Editing an antibody against a PadR transcription regulator

The target is a bacterial protein containing a PadR transcription regulator N-terminal domain: MTQRHGFIGEFEQMVLLAVLQLGTAAYGPDISDELEQKANRRVSRGALYSSLDRLKHKGFLRWEIEGATSERGGHPKRRFEVTPAGLKALRAAHQALANLTAGLEEVLG

The starting binder is an antibody Fv: VH: EVQLQQSGAELVKPGASVKLSCTASGFDLTETWIHWVKQRPEKGLEWIGRILPILGIIKYDPKFQDKATITADTSSNTAYLQLSSLTSEDTAVYYCAGQYFDRLAYWGQGTTLTVSS VL: DIQMTQSPASLSASVGETVTITCRASGNIRNFLAWYQQKQGKSPQLLVYNAASLADGVPSRFSGSGSGTQYSLKINSLQPEDFGSYYCQHTLYAPWTFGGGTKLEIK

Modelled complex:
């Protein structure tokens, strides 16, 4: 017997947060830089894209292809966005952590 | 068919409050950022703020923060813009618009508000 | 907050002409710029997003370009239905401010 509650793992939460921090500018390389700069997490390209694909499969992310044009140049790239379902799951995880850490300020800071 | 239907024109007195509505059909408003935009007569567009109804997350342009209150009712698929302490400066057309990624892809027809003694 | 300066404020042109409208941001908006068309008495409609991508159903005579703080909307071979007002908007972060608009009129 199993019960699913919209679980997202620690790294998945960090990926979703990185996408949110980047706003409308969430491309793969930028997500990687955000994780390194804000969370001190160096992540291989393969591991990052595997997590992005898993989050999309769970319905917590979506993406669109943003292509090069004659006016702009460059290569097509994926732009990521946290879905409303992903936001809901992330808020639940954040609240659960807040509840478990309440009153522990002396130990945790 | 995706549509945003706004409430009808309003004529109100200075100092009053008004609540404008924006009802979605053909999509779930609760899972969409809904923006509000002001356009005074023969003036340009001004961004007021936005709401993500499923989570109640709201952002305002600071210049509207004490004037506007954005809410939503998920059961009726409707977003609201409430304007308080009305003055002649609030006379305008007010649009709601639905966000898709980095743009306002869906627009309501606008509601004309006239503030007159 | 980012301010958007749009020029010209008004423009007269004939059917068949090519016109360009420009928009300058007070800071780098990384191509997060949209263009809207508003015909008299109607709501705005999306034309271009992400600086250069055309919205569905928009004729190819419209094109967007630019980067950094400088962006343009070009309309080739103007048609009668193209007259109206045009607005740029940055969409990098809230507030999603608009340019002042350009009224395009028949000469």
């Amino acid at each position: 017997m199993t019960q699913r509650h919209g679980f997202i793992g620690e790294f998945e939460q960090m990926v979703l947060l990185a996408v949110l921090q980047l706003g409308t500018a969430a491309y793969g390389p930028d997500i990687s830089d955000e994780l390194e700069q804000k969370a001190n997490r160096r992540v291989s390209r393969g591991a990052l894209y595997s997590s992005l694909d898993r989050l999309k499969h769970k319905g917590f992310l979506r993406w669109e292809i943003e292509g090069a044009t004659s006016e702009r140049g460059g290569h097509p790239k994926r732009r990521f966005e946290v879905t409303p379902a992903g936001l809901k799951a992330l808020r639940a995880a954040h609240q659960a952590l807040a509840n478990l850490t309440a009153g522990l300020e002396e130990v945790l800071g | 068919e995706v549509q945003l239907q706004q409430s009808g024109a309003e004529l109100v007195k200075p100092g009053a409050s008004v609540k404008l509505s924006c009802t979605a059909s053909g999509f779930d408003l609760t899972e969409t950022w809904i923006h509000w935009v002001k356009q005074r007569p023969e003036k340009g567009l001004e961004w007021i703020g936005r709401i993500l109804p499923i989570l109640g997350i709201i952002k305002y342009d600071p210049k509207f923060q004490d004037k506007a209150t954005i809410t939503a009712d998920t059961s009726s698929n409707t977003a609201y813009l409430q304007l308080s302490s009305l003055t002649s400066e609030d006379t305008a057309v007010y649009y709601c618009a639905g966000q898709y990624f980095d743009r306002l892809a869906y627009w309501g027809q606008g509601t004309t508000l006239t503030v007159s003694s | 907050d980012i301010q958007m300066t749009q020029s010209p404020a008004s423009l007269s042109a004939s059917v068949g002409e090519t016109v360009t409208i420009t928009c300058r941001a007070s800071g780098n908006i990384r191509n997060f710029l949209a263009w809207y068309q508003q015909k008299q008495g109607k709501s705005p409609q999306l034309l271009v997003y992400n600086a250069a991508s055309l919205a569905d159903g928009v004729p190819s005579r419209f094109s967007g370009s630019g980067s950094g703080t400088q962006y343009s909307l070009k309309i080739n071979s103007l048609q009668p239905e193209d007259f109206g007002s045009y607005y740029c908007q940055h969409t990098l972060y809230a507030p999603w401010t608009f340019g002042g608009g350009t009224k395009l009129e028949i000469k």

The site spans a target loop around T24, strands carrying R62 to E64 and R79 to E81, and neighbouring helices. Antibody residues are marked heavy-chain or light-chain and numbered sequentially along each chain. Each mutant is compared with the parent, the best design so far. All structures and binding outcomes here are computed predictions, not assay measurements.

Q: Heavy-chain R103, in CDR-H3, forms a salt bridge with target E64 and lies near the like-charged R79. Is R103H predicted to hurt or help binding?

A: It hurts. The mutant has no reliable pose, but histidine is shorter and mostly uncharged, so it probably cannot keep the bridge.

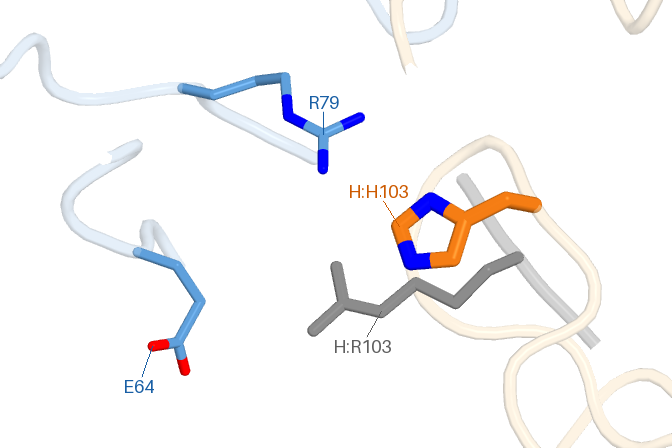
Heavy-chain R103H, with the old side chain gray, the new one orange, and target E64 and R79 blue. Here and below, any dashes link polar atoms that lie close in one sampled model; the description keeps to bonds found in a majority of the models.

Q: Heavy-chain L55, in CDR-H2, makes no consistent contact with the target. If the binder carried L55E, would predicted binding get stronger?

A: No, it would weaken instead. No clear binding mode emerges, and the parent's contacts do not explain the loss.

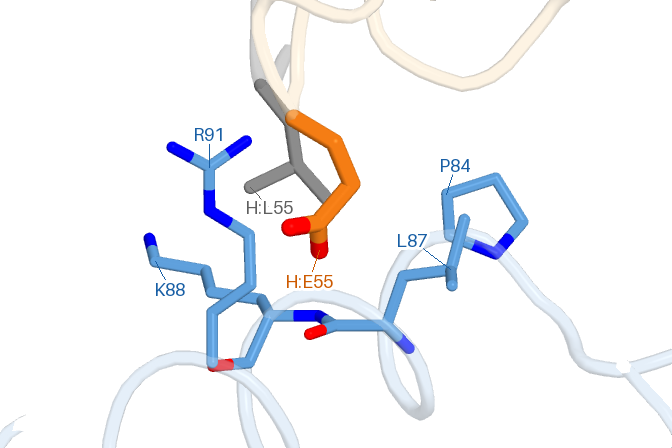
Heavy-chain L55E laid onto the parent's pose, near target P84, L87, K88 and R91.

Q: Heavy-chain F101, in CDR-H3, rests against target R62, W63, E64 and E81. Does F101I, combined with heavy-chain L55E, improve predicted binding?

A: No, it makes binding worse, with an uncertain pose. L55E is unfavorable alone, so this pair does not reveal what F101I contributes.

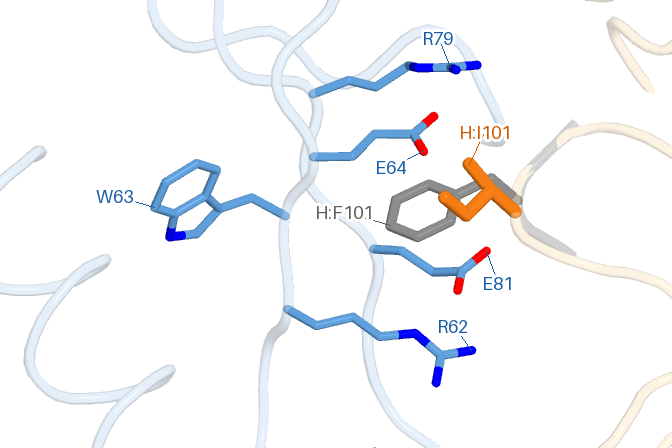
Heavy-chain F101I laid onto the parent's pose, beside target R62, W63, E64 and E81.

Q: Light-chain L92, in CDR-L3, only grazes target T24 and A25. Is L92I, together with heavy-chain R103H at the bridge to target E64, expected to hurt or help?

A: It hurts, and the antibody cannot be placed reliably. R103H could account for that by itself.

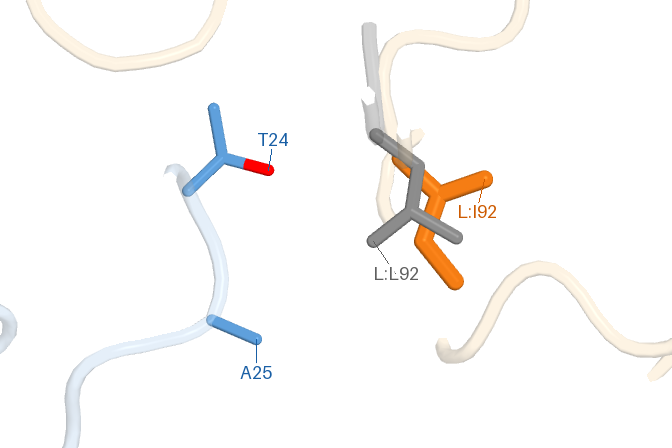
Light-chain L92I beside target T24 and A25.

Q: Heavy-chain E31, in CDR-H1, touches target P84. Heavy-chain D102, in CDR-H3, touches target T24 and forms a salt bridge with R79. With E31K and D102S, would modelled binding get stronger?

A: No, it would weaken, leaving the pose unresolved. Removing the acid beside target R79 is a plausible cause, as is the accompanying charge reversal.

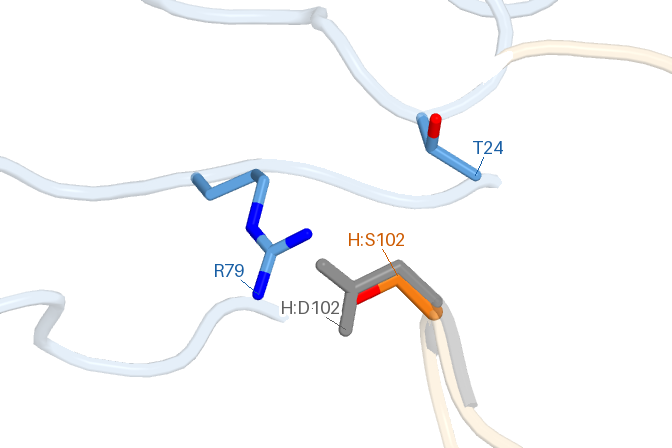
Heavy-chain D102S laid onto the parent's pose, beside target T24 and R79.

Q: Heavy-chain F101S alters the residue lying on the target's strands, and light-chain L92T the one grazing its loop. Does the pair improve predicted binding?

A: No, it makes binding worse. There is no dependable pose. Serine would cover much less of the strands than phenylalanine, though neither edit is isolated.

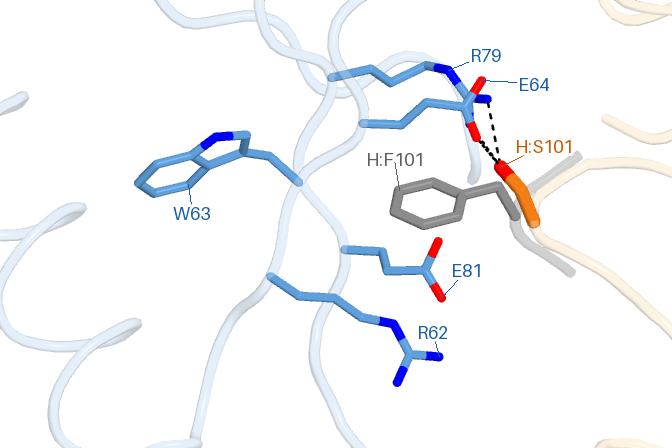
Heavy-chain F101S beside target R62, W63, E64, R79 and E81.

Q: Neither heavy-chain L55 nor its CDR-H2 neighbour I57 holds a steady target contact. Say whether L55Y with I57S hurts or helps predicted binding.

A: It hurts. The mutant's placement is uncertain, and no contact of the old residues accounts for the result.

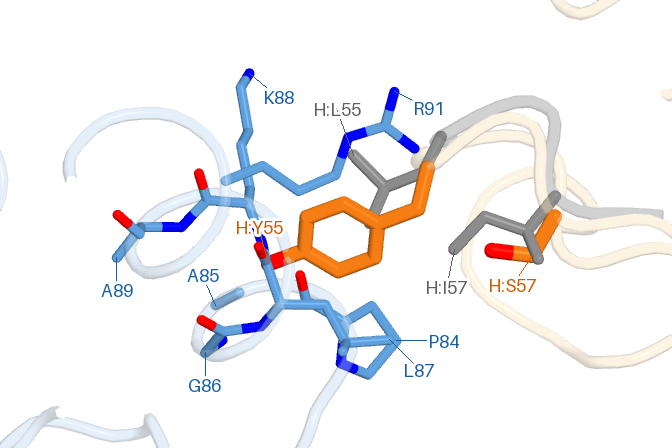
Heavy-chain L55Y and I57S laid onto the parent's pose, near target P84, L87, K88 and R91.

Q: Heavy-chain L55G removes an unengaged side chain, and heavy-chain D102N changes the partner of target R79. With both, would predicted binding get stronger?

A: No, it would weaken instead, without a clear pose. Asparagine keeps aspartate's size but not its charge, which suggests the salt bridge matters, although glycine might also loosen CDR-H2.

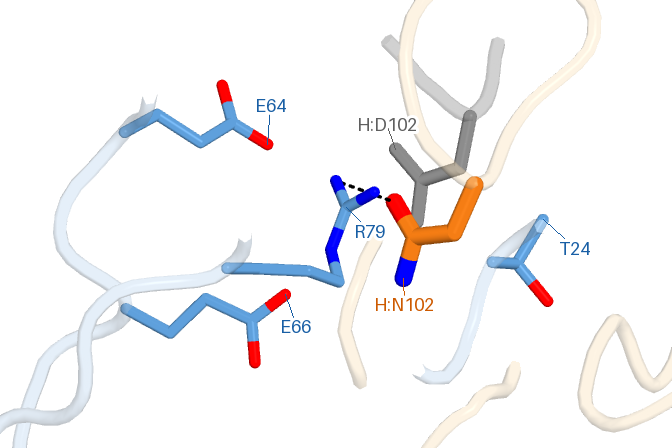
Heavy-chain D102N beside target T24, E64, E66 and R79.

Q: Does heavy-chain F101I alone, replacing the ring against target R62, W63, E64 and E81, improve predicted binding?

A: No, it makes binding worse, and the starting design remains the parent. The pose is unreliable, but since isoleucine is also hydrophobic, the strands probably favor the broad, flat ring itself.

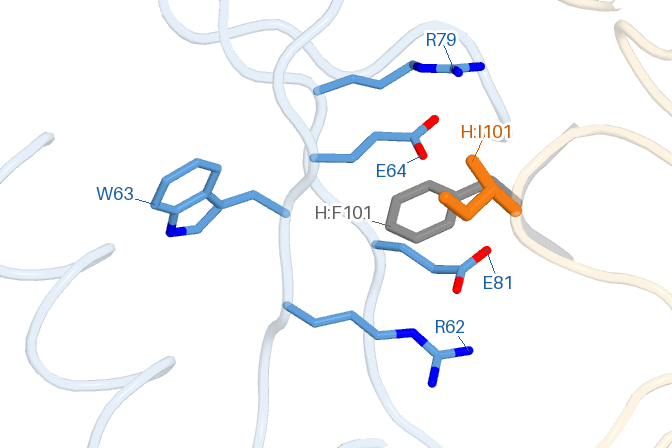
Heavy-chain F101I laid onto the parent's pose, with target R62, W63, E64, R79 and E81.

Q: Light-chain F32, in CDR-L1, sits against target T24, Y27 and R79. Say whether F32L hurts or helps predicted binding.

A: It helps greatly, and this mutant becomes the parent. Leucine contacts target T24 and A25, while elsewhere heavy-chain I54 gains a backbone hydrogen bond to target R91. That distant change suggests the whole antibody settles a little differently.

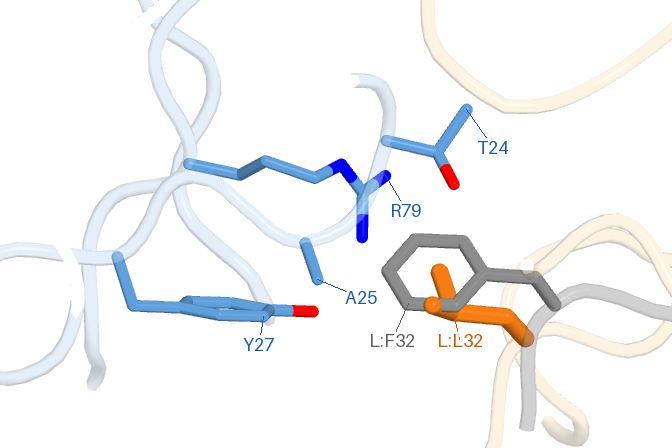
Light-chain F32L beside target T24, A25, Y27 and R79.

Q: Light-chain L32 now meets target T24 and A25. Heavy-chain D102 touches target T24 and bridges to R79, near the like-charged E64. With light-chain L32Y and heavy-chain D102E, would predicted binding get stronger?

A: Yes, and both edits are carried forward. The tyrosine contacts target T24 and Y27 and hydrogen bonds to the A25 backbone. The glutamate keeps the bridge and touches target A25, still near E64.

Elsewhere, heavy-chain R50 gains a hydrogen bond to the target G23 backbone, and heavy-chain L52 and F101 reach target L87 and A25, respectively. Light-chain N50 and L92 lose hydrogen bonds to target R79 and T24. A closer fit around the target loop may explain the gain, but neither edit can be credited alone.

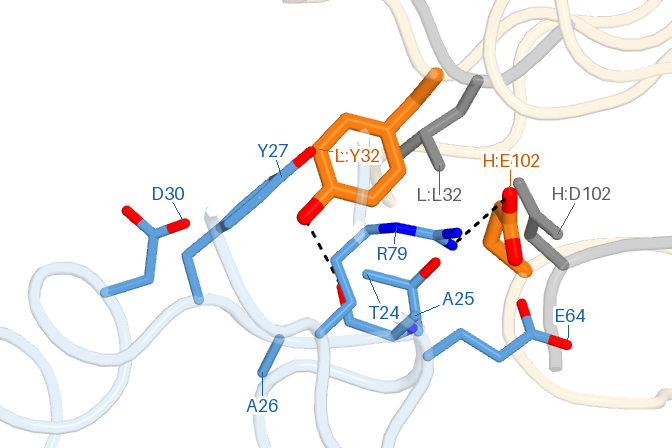
Light-chain L32Y and heavy-chain D102E among target T24, A25, Y27, E64 and R79.

Q: Heavy-chain T30, in CDR-H1, has no lasting target contact. Does T30E improve predicted binding?

A: No, it is roughly neutral and is not kept. The glutamate forms a salt bridge with target R91, but the attraction may only repay the cost of drawing both charges away from water.

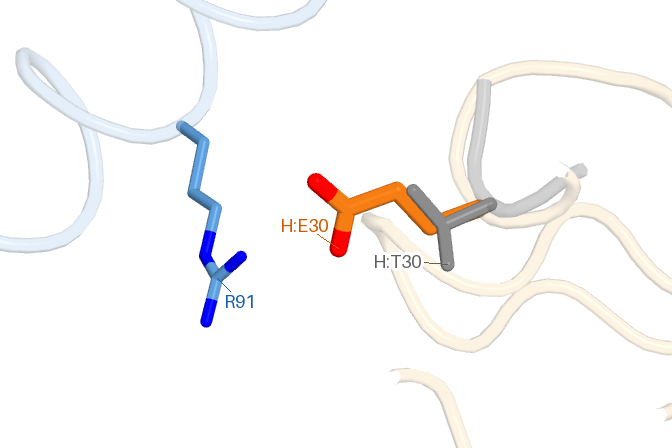
Heavy-chain T30E beside target R91.

Q: Heavy-chain R103 pairs with target E64, and light-chain R30, in CDR-L1, with target D30. Say whether heavy-chain R103F with light-chain R30G hurts or helps predicted binding.

A: It hurts badly, and no trustworthy pose remains. Each edit removes a positive charge facing a target acid, so the lost salt bridges are the likely cause, in unknown shares.

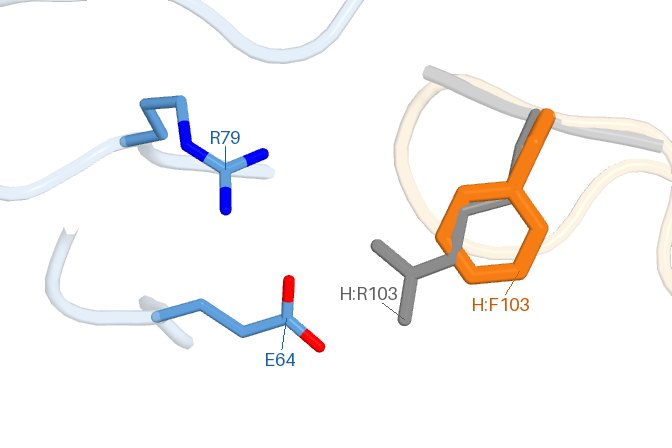
Heavy-chain R103F laid onto the parent's pose, beside target E64 and R79.

Q: In this parent, heavy-chain E31 touches target P84 and forms a salt bridge with K88. If the binder carried E31V, would modelled binding get stronger?

A: No, it would weaken sharply. Valine contacts target P84, L87 and K88 but cannot form the bridge. Heavy-chain D28 pairs with target K88 instead, and heavy-chain E102 and light-chain Y32 add contacts to target T24. Meanwhile, heavy-chain R50, L55 and F101 lose their respective contacts with target G23, R91 and A25. The glutamate may therefore help align the wider interface.

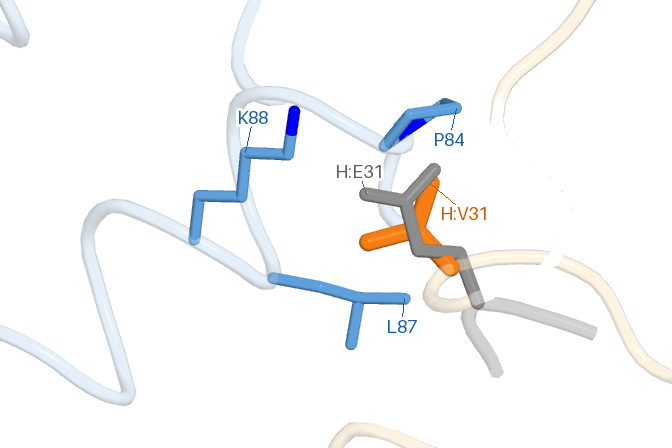
Heavy-chain E31V beside target P84, L87 and K88.

Q: In CDR-H3, heavy-chain Y100 leans on target R62, while heavy-chain E102 touches target A25 and bridges to R79. Does Y100D with E102S improve predicted binding?

A: No, it makes binding far worse, with no settled pose. An aromatic contact and a salt bridge are removed together, and either could be responsible.

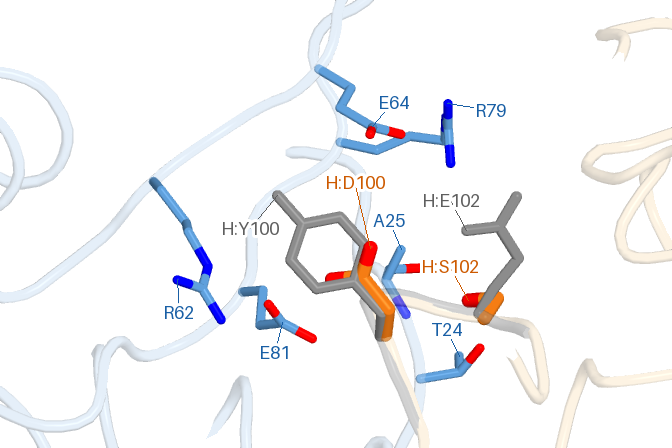
Heavy-chain Y100D and E102S laid onto the parent's pose, near target A25, R62, E64 and R79.

Q: Heavy-chain L55 now touches target R91, and light-chain T91, in CDR-L3, makes a backbone hydrogen bond to target T24. Are heavy-chain L55F and light-chain T91S together predicted to hurt or help?

A: They help, and both enter the parent. Phenylalanine lies against target L20, L87, L90 and R91, while serine keeps the backbone bond. Covering those helical leucines is a plausible source of the gain, though the edits are not tested separately.

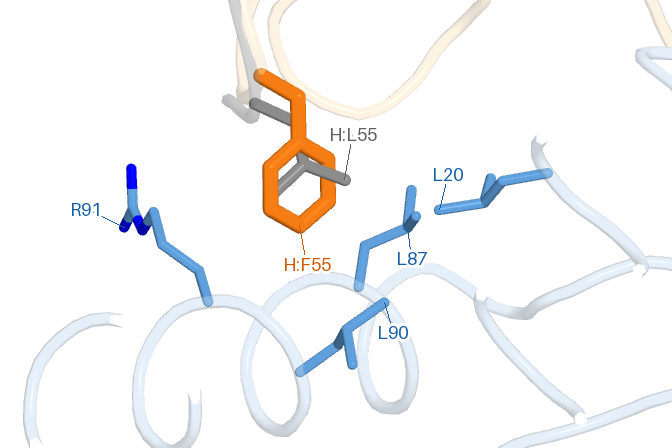
Heavy-chain L55F beside target L20, L87, L90 and R91.

Q: Heavy-chain Y100 still leans on target R62. If the binder carried Y100F, would predicted binding get stronger?

A: No, it would weaken greatly. The ring leaves target R62 and only brushes E64. Since the hydroxyl is the sole difference, it probably helps position the ring on this polar surface, though no specific hydrogen bond is identified.

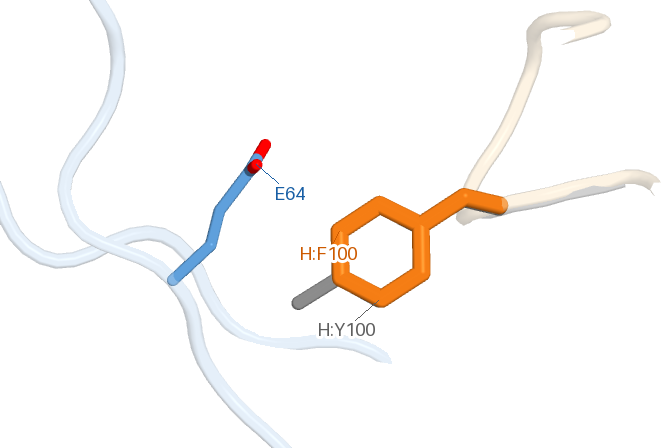
Heavy-chain Y100F near target E64, with the parent laid onto the mutant's pose.

Q: Light-chain Y49, in the framework, lightly brushes target E64, and light-chain S91 has the backbone bond to target T24. Does Y49R with S91D improve predicted binding?

A: No, it makes binding far worse, and the pose is undetermined. Either new charge may be poorly accommodated at the interface, but the contacts cannot say which.

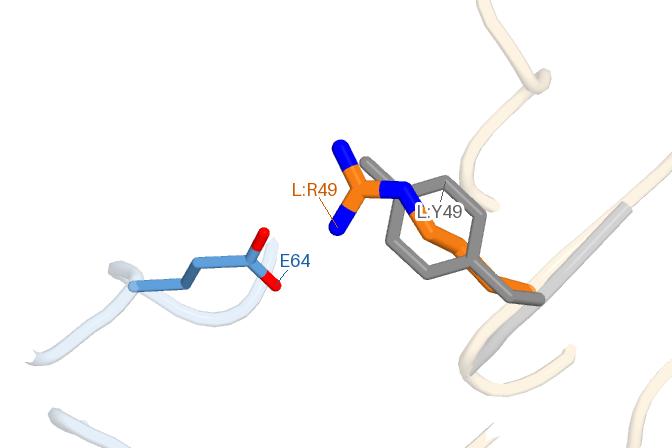
Light-chain Y49R laid onto the parent's pose, near target E64.

The best design overall carries heavy-chain L55F and D102E with light-chain F32Y and T91S. It is predicted to bind far better than the start, and its interface is modelled with confidence.

Its sequence is: VH: EVQLQQSGAELVKPGASVKLSCTASGFDLTETWIHWVKQRPEKGLEWIGRILPIFGIIKYDPKFQDKATITADTSSNTAYLQLSSLTSEDTAVYYCAGQYFERLAYWGQGTTLTVSS VL: DIQMTQSPASLSASVGETVTITCRASGNIRNYLAWYQQKQGKSPQLLVYNAASLADGVPSRFSGSGSGTQYSLKINSLQPEDFGSYYCQHSLYAPWTFGGGTKLEIK

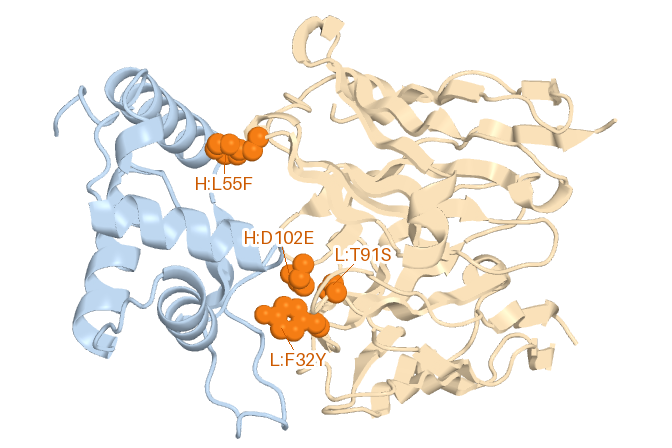
The final complex, with the target pale blue, the binder pale orange, and side chains that differ from the start as orange spheres.

On the target's strands, the predictions favor aromatic and charged residues from CDR-H3. Heavy-chain Y100 needs its hydroxyl beside target R62, and heavy-chain F101 spreads its ring across R62 to E64 and R79 to E81 of the target. An acid at heavy-chain 102 pairs with target R79, and arginine at heavy-chain 103 with target E64.

At the target loop from G23 to Y27, the favored design combines packing with hydrogen bonds involving backbone atoms, through light-chain Y32 and S91 and heavy-chain R50 and Q99. Leucine also outperforms phenylalanine at light-chain 32, so a ring there is not essential. On the helices, hydrophobic heavy-chain L52, I54 and F55 cover the patch around target L87, while heavy-chain E31 pairs with target K88 and light-chain R30 with target D30.

The predictions argue against removing these charge pairs, trimming the CDR-H3 aromatics, placing glutamate at heavy-chain 55, or combining light-chain Y49R and S91D. They also show that an extra contact need not help: a new salt bridge to target R91 brings no expected gain.